The target is protein STIG1 from tomato (Solanum lycopersicum).

Target sequence: SVTNHTYSTTNSYTNVALSARKVVFPPPRQLGKDNSDDDDLICKTCKRLSEHRTCCFNYFCVDLFTNRFNCGSCGLVCIVGTRCCGGICVDIKKDNGNCGKCNNVCSPGQNCSFGLCVSA

Starting binder sequence: DEEDEAFLAFMKDFLSGNNREKFVKKVNKMSYEDRKKFLNMVFNMMYESGSLSYLVDFLRALSKEIREKFLRSQSKEAREILEEGLKQ

The two are predicted to dock like this:
């Protein structure tokens, strides 16, 4: 059980505490009795975490404004090389309104090139 | 990016861990349209990360009936790629 060794199988991308704090997904569960009430609680409380969060597929509480795999709508996957900014898939290397990162607006007379605002 | 990486890690653990039966139960309860969207999301996550083996191994562990149901919910291109992986 988790309490016996408190060992996490998470790799270098996260640790147990970080994963639990930063991502609001149902945690892995020990085998045992059905615990569907916890899944329902996640969905029922999802909007309390943020106005932009929604319960996708009755299981995942995700931020539709930032999650690349659920951008603007559940299951709307941004293509490779794009990012979810405010619920819209954008190419941060070319988009003058989101140059290099979300909400980085190039000044008038500049264009986004390779993620940098440069004079046109 | 940090949230995307955590979501990927969660999904890898979910597909390969002790939660397989719970995952199958959840997906089987979805409407056809939601199942298509969800499984497409999972496919793209695993494909982009070079982790398709997680999804192939998951499918291999299912009964034939459930595996076929999930494969039919994939796009033609995704299904062909997964079926090729299942031959190995």
């Amino acid at each position: 059980s988790v309490t016996n060794h408190t060992y996490s199988t998470t790799n270098s991308y996260t640790n147990v505490a970080l994963s639990a704090r930063k991502v609001v997904f149902p945690p892995p569960r020990q085998l045992g009795k059905d615990n569907s009430d916890d899944d329902d609680l996640i969905c029922k409380t999802c909007k309390r975490l943020s106005e932009h969060r929604t319960c996708c597929f009755n299981y995942f509480c995700v931020d539709l404004f930032t999650n690349r795999f659920n951008c603007g709508s559940c299951g709307l996957v941004c293509i490779v090389g794009t990012r979810c900014c405010g619920g819209i898939c954008v190419d941060i290397k070319k988009d003058n309104g989101n140059c290099g990162k979300c909400n980085n607006v190039c000044s008038p007379g500049q264009n986004c090139s390779f993620g940098l605002c440069v004079s046109a | 990016d940090e949230e995307d990486e955590a979501f990927l890690a969660f999904m890898k653990d979910f597909l390969s861990g002790n939660n397989r039966e719970k995952f199958v139960k959840k997906v089987n309860k979805m409407s056809y349209e939601d199942r298509k969207k969800f499984l497409n999301m999972v496919f793209n996550m695993m494909y982009e990360s070079g982790s398709l083996s997680y999804l192939v191994d998951f499918l291999r562990a299912l009964s034939k009936e459930i595996r076929e149901k999930f494969l039919r919910s994939q796009s033609k291109e995704a299904r062909e790629i997964l079926e090729e992986g299942l031959k190995q």

All structures and binding outcomes described here are computed, and none is measured.

How does the starting binder respond to p.Met11Leu + p.Asn18Phe + p.Asn40Ile + p.Met41Phe?

It ranks far lower, so the starting design remains the current lead. Binder Met11 originally lies against target Phe60, and Met41 against target Phe57, Phe69 and Val77, while neither asparagine has a steady partner. The variant cannot be placed reliably on the target. A rigid ring may fit poorly where flexible Met41 sits, but no single mutation can be blamed.

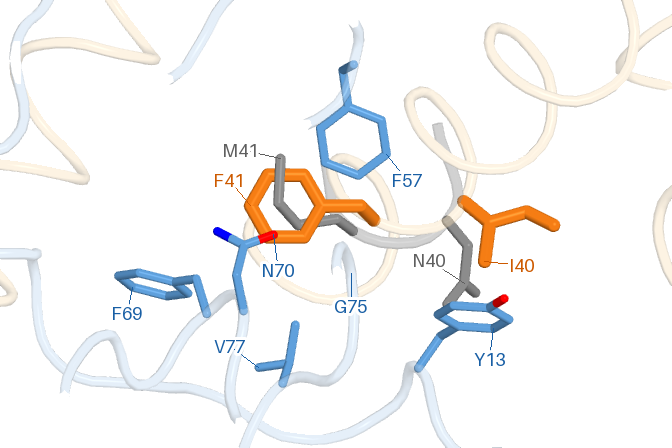
p.Met41Phe + p.Asn40Ile near target Phe57, Phe69 and Val77, with old side chains gray, new ones orange and target residues blue. Here and below, any dashes link polar atoms that lie close in one sampled model; some don't hold up in repeat predictions, and the text doesn't count them.

What does p.Ala6Trp + p.Phe7Trp + p.Phe10Leu + p.Met11Ile do in the binder's first helix?

It is predicted to weaken binding. Trp6 extends beyond target Val23 to neighbors including Ser12 and Arg21, and Trp7 adds target Val23, Val62 and Asn67. Ile11 keeps target Phe60, but Leu10 loses target Pro26 and Phe60, retaining only Phe25. The broader tryptophan contacts may not make up for the missing ring at position 10.

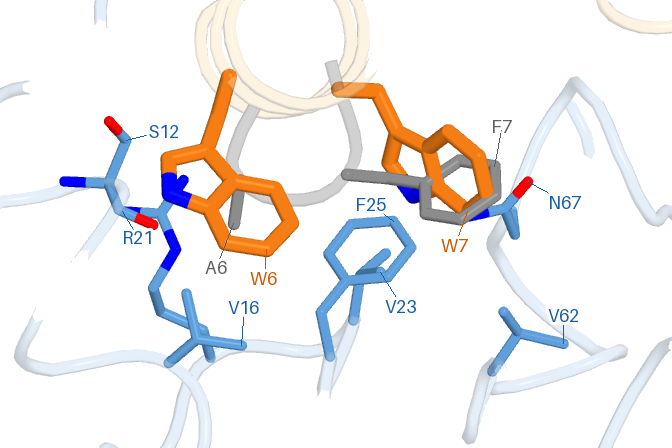
p.Ala6Trp + p.Phe7Trp with target Ser12, Arg21, Val23, Phe25 and Val62.

Where does p.Asn19Trp + p.Lys25Tyr + p.Phe38Tyr + p.Asn44Met rank?

Far lower than the current lead, with no dependable bound arrangement. Of the replaced residues, only Phe38 in the third helix is firmly engaged, against target Phe57 and Phe60. Burying a hydroxyl among those rings could be costly, although this step does not isolate that effect.

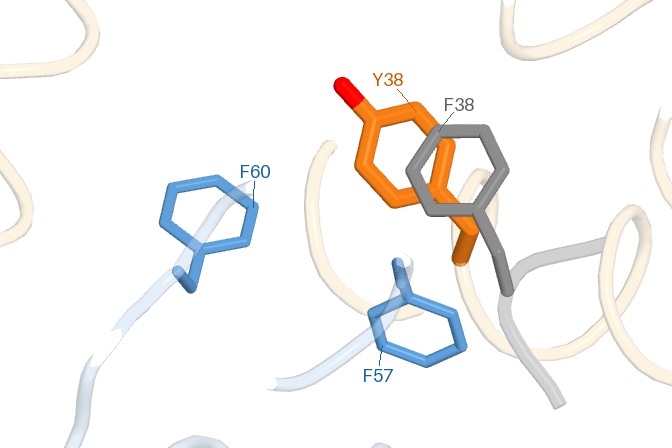
p.Phe38Tyr beside target Phe57 and Phe60.

What comes of p.Ala6Glu + p.Phe10Tyr + p.Asp13Glu + p.Asn19Gly?

Predicted affinity is about the same, and the set is not kept. Glu6 trades a nonpolar contact with target Val23 for a salt bridge to Arg21 and a hydrogen bond to Tyr13. Binder Tyr10 hydrogen-bonds to the backbone of target Pro26, Glu13 pairs with target Arg29, and Gly19 only grazes the target. The binder also shifts, separating its Glu2 from target Lys22 and its Phe7 from target Phe25, so gains and losses may cancel.

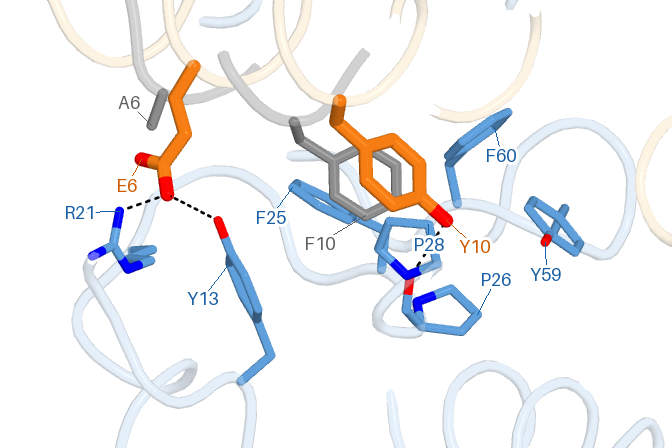
p.Ala6Glu + p.Phe10Tyr with target Tyr13, Arg21, Phe25, Pro26 and Phe60.

How does p.Glu48Val, in the third helix, fare?

The calculation disfavors it. Glu48 forms a salt bridge with target Arg68 and touches target Val80, and valine preserves only the nonpolar contact. As the binder moves, its Asp4 also loses its bridge to Arg68. This suggests that the target arginine is best met by negative charge.

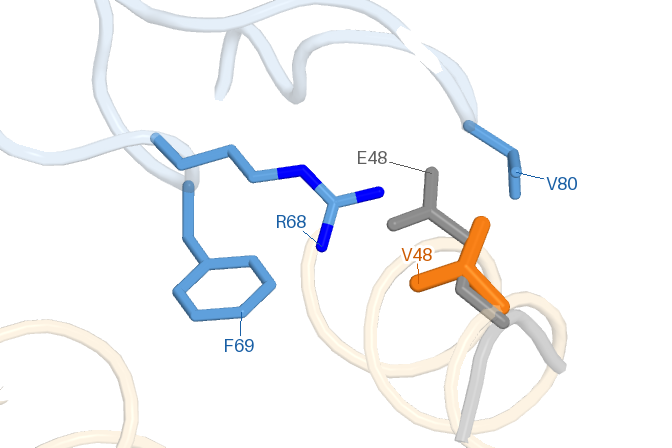
p.Glu48Val near target Arg68, Phe69 and Val80.

What is the effect of p.Phe38Leu alone?

The ranking hardly moves, and Phe38 stays. Leucine still reaches target Phe57 but not Phe60, while binder Glu2 switches from target Lys22 to Ser19. A smaller hydrophobic side chain therefore seems tolerable here.

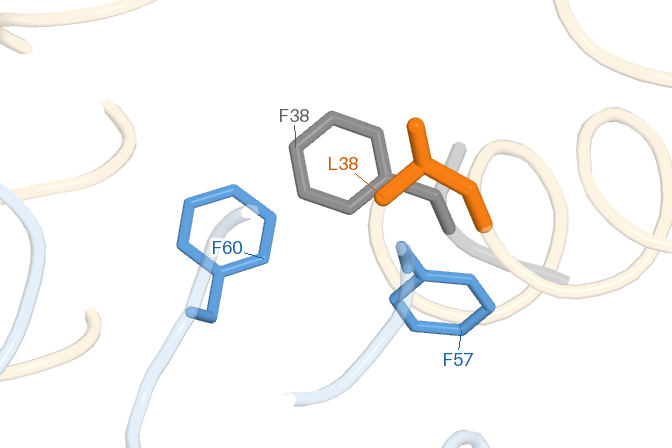
p.Phe38Leu with target Phe57 and Phe60.

How does the calculation treat p.Glu3Tyr + p.Asn18Glu + p.Asn19Glu + p.Lys22Gln?

This step is computed to be unfavorable. Binder Glu3 touches target Val23 and hydrogen-bonds to Thr66, whereas Tyr3 finds no lasting partner. Gln22 only brushes target Tyr59, on which the lysine rests. The new glutamates reach target Pro28 and Arg21, but the binder now sits differently, making the cause hard to assign.

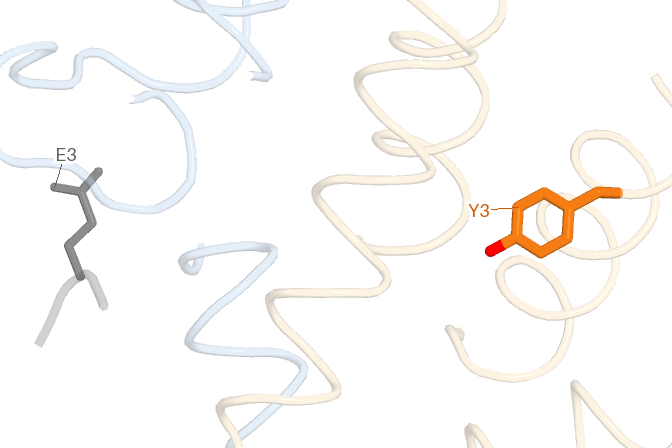
p.Glu3Tyr, with no target residue near enough to draw.

What happens with p.Phe10Tyr by itself?

It is predicted to strengthen binding, and the variant becomes the current lead. The ring keeps target Phe25, Pro26 and Phe60 and gains a hydrogen bond to the Pro26 backbone. The binder shifts, bringing its Phe7 to target Val62, its Phe23 to target Phe60 and its Asn44 to target Val77. The gain could come from adding a polar bond without giving up aromatic contact, or from the repositioning. The same mutation brings no net gain in the earlier combination, so context appears to matter.

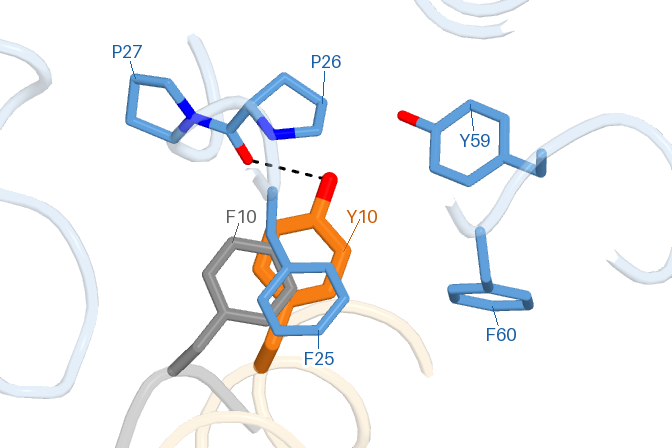
p.Phe10Tyr among target Phe25, Pro26, Tyr59 and Phe60.

With Tyr10 in place, what does p.Leu8Ile + p.Phe14Gln + p.Lys36Ser + p.Asn44Lys do?

It ranks slightly higher, and all four mutations are carried forward. Ile8 gains a contact with target Phe69, while Gln14 largely gives up the phenylalanine's contact with target Tyr59, which now hydrogen-bonds to binder Tyr10. Lys44 stays on target Val77, and position 36 remains unengaged. With the binder shifting again, the small gain belongs to the group.

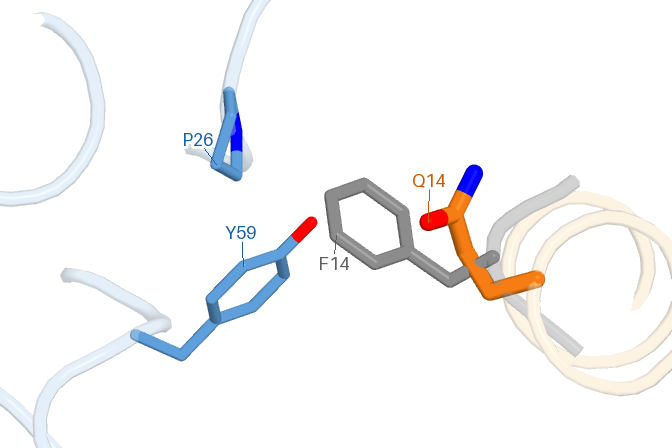
p.Phe14Gln near target Pro26 and Tyr59.

Does p.Lys22Ile, in the binder's second helix, change the prediction?

Not appreciably, so the current lead stands. Binder Lys22 lies against target Arg29, placing positive charges close together. Isoleucine keeps the contact and removes the charge, and the level result suggests that any repulsion there is minor.

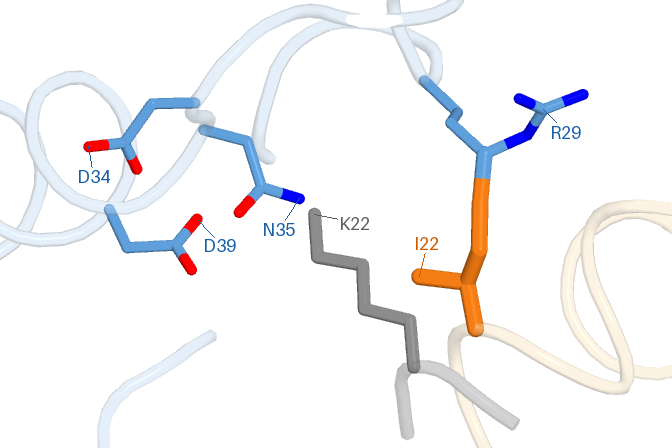
p.Lys22Ile with target Arg29, Asp34, Asn35 and Asp39.

How does p.Phe7Gln + p.Lys26Phe + p.Lys37Trp + p.Phe38Leu compare with the current lead?

Its predicted affinity is much lower. Gln7 touches target Asn67 and Phe69 but loses Val23, Phe25 and Phe60. Binder Phe26 stays on target Tyr59 but cannot form the lysine's salt bridge to target Asp39. Trp37 and Leu38 both retain target Phe57. Since p.Phe38Leu alone is neutral in the starting design, losing the ring at 7 or the charge at 26 is a likelier cause, though neither is tested separately.

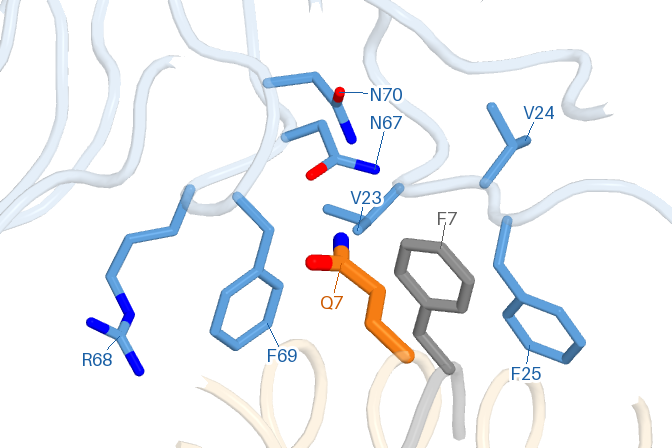
p.Phe7Gln with target Val23, Phe25, Asn67 and Phe69.

What follows from p.Phe23Ala in the second helix?

The calculation favors it, and it joins the current lead. Alanine touches target Tyr59, as phenylalanine does, but the binder settles into a new position. Its Asp1 gains a salt bridge to target Arg83, its Asp4 leans on target Arg68, and its Phe7 leaves target Phe25 and regains Val62. The local contact does not explain the gain; removing bulk may let the helices seat better elsewhere.

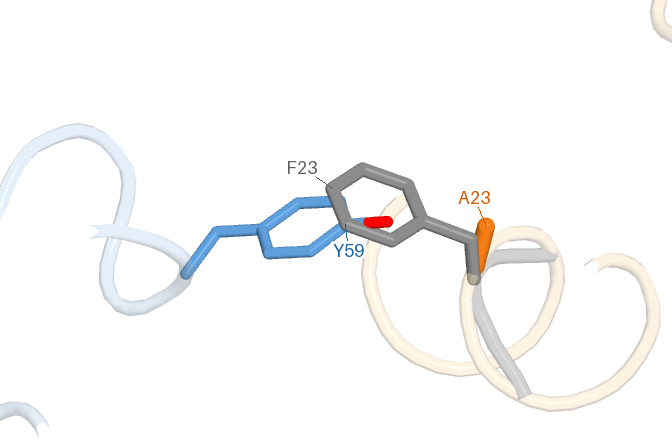
p.Phe23Ala beside target Tyr59.

What about p.Asp34Val in the binder's third helix?

The variant ranks about level and is not adopted. Either side chain rests against target Phe57, so a more hydrophobic one appears to add little here. Elsewhere, binder Glu2 gains a salt bridge to target Arg21 while Asp1 loses its bridge to target Arg83.

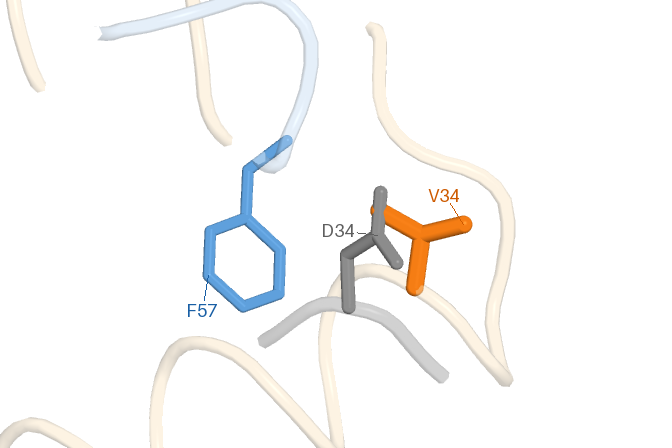
p.Asp34Val next to target Phe57.

Where does p.Asp4Glu + p.Tyr10Phe + p.Ala23Val + p.Met45Ala leave the design?

Predicted binding is essentially unchanged, as is the current lead. Glu4 keeps the bridge to target Arg68, Val23 stays on target Tyr59, and Ala45 still touches target Phe69. By this step binder Tyr10 contacts only target Phe60 and has lost its hydrogen bonds, which may explain why the hydroxyl seems dispensable. Phe10 also reaches target Ser12, Tyr13, Phe25 and Pro26, but binder Met11 comes away from Phe60.

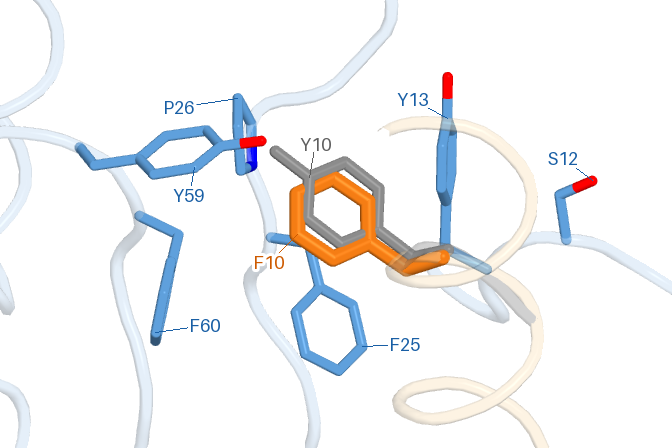
p.Tyr10Phe with target Ser12, Tyr13, Phe25, Pro26 and Phe60.

How is p.Gln14Leu judged?

It is computed to be roughly neutral, and Gln14 is retained. In the current lead, this glutamine both lies against target Tyr59 and hydrogen-bonds to it. Leucine offers only nonpolar contact, so the bond appears either unimportant or offset by new contacts, such as binder Glu2 with target Arg21.

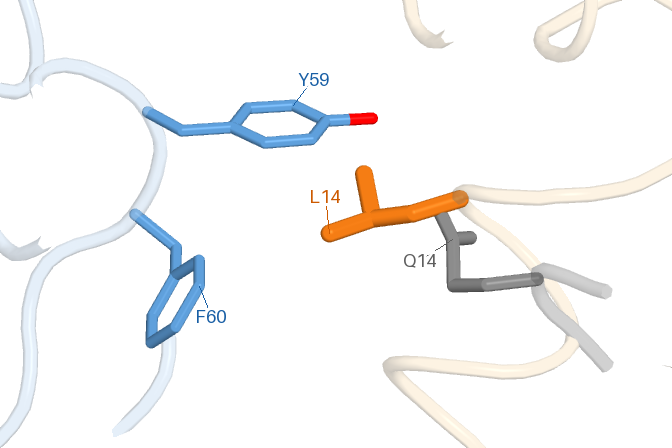
p.Gln14Leu near target Tyr59 and Phe60.

What is predicted for p.Asp1Tyr + p.Ala23Trp + p.Phe38Pro + p.Met45Trp?

The set is strongly disfavored, and no trustworthy complex emerges. It removes the charge that pairs with target Arg83 and puts bulky rings where Ala23 meets target Tyr59 and Met45 meets target Phe69. Proline, which tends to disrupt helices, replaces a ring touching target Phe57, Tyr59 and Phe60. Any of these could contribute.

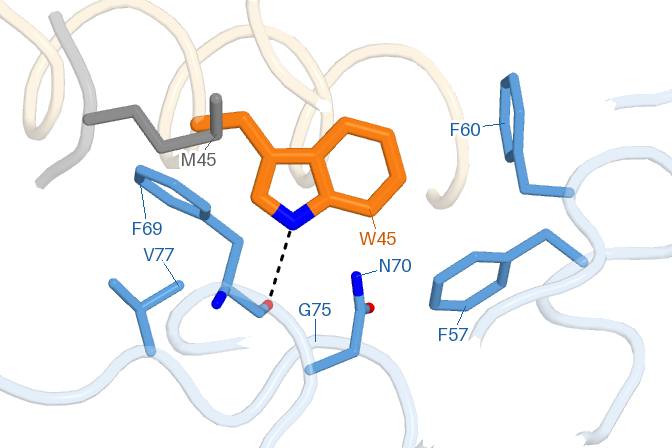
p.Met45Trp with target Phe57, Phe60, Phe69 and Val77.

What does p.Asp4Glu do on its own?

It leaves predicted affinity about where it is, and Asp4 stays. Both acids pair with target Arg68 and touch target Phe69, suggesting that side-chain length matters little when the charge is kept. Other contacts are exchanged: binder Lys22 gains a bridge to target Asp34, while binder Asp1 loses its bridge to target Arg83.

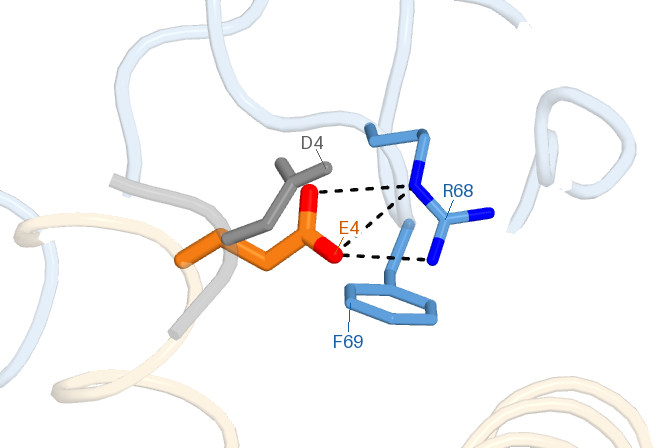
p.Asp4Glu beside target Arg68 and Phe69.

Which design ranks highest overall?

The one carrying p.Leu8Ile + p.Phe10Tyr + p.Phe14Gln + p.Phe23Ala + p.Lys36Ser + p.Asn44Lys, which ranks far higher than the start and has a confidently predicted interface.

Its sequence is: DEEDEAFIAYMKDQLSGNNREKAVKKVNKMSYEDRSKFLNMVFKMMYESGSLSYLVDFLRALSKEIREKFLRSQSKEAREILEEGLKQ

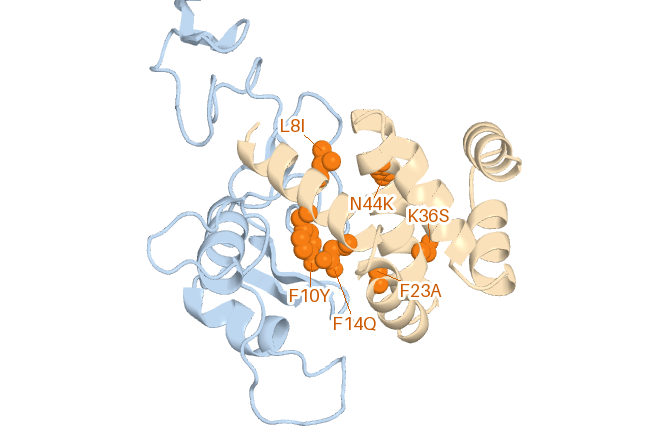
The final complex, with the target pale blue, the binder pale orange and side chains that differ from the start as orange spheres.

What does STIG1 want from a binder?

The predictions favor hydrophobic cover for target Phe57, Tyr59, Phe60 and Phe69. Binder Phe7, Ile8, Tyr10 and Met11 supply it from the first helix, Met30 from a loop, and Phe38, Met41 and Met45 from the third helix. Aromatic rings appear to suit positions 7 and 10, with tyrosine's advantage at 10 depending on context, and leucine is tolerated at 38. Facing target Tyr59, alanine is preferred to phenylalanine at 23, while 14 accepts glutamine or leucine. Around this patch, the predictions favor keeping acids at binder 4 and 48 opposite target Arg68.

They argue most directly against replacing Glu48 with a nonpolar residue such as valine. A polar residue at 7, tyrosine or proline at 38, and large rings at 41 or 45 also call for caution, although each appears only in combinations that rank far lower.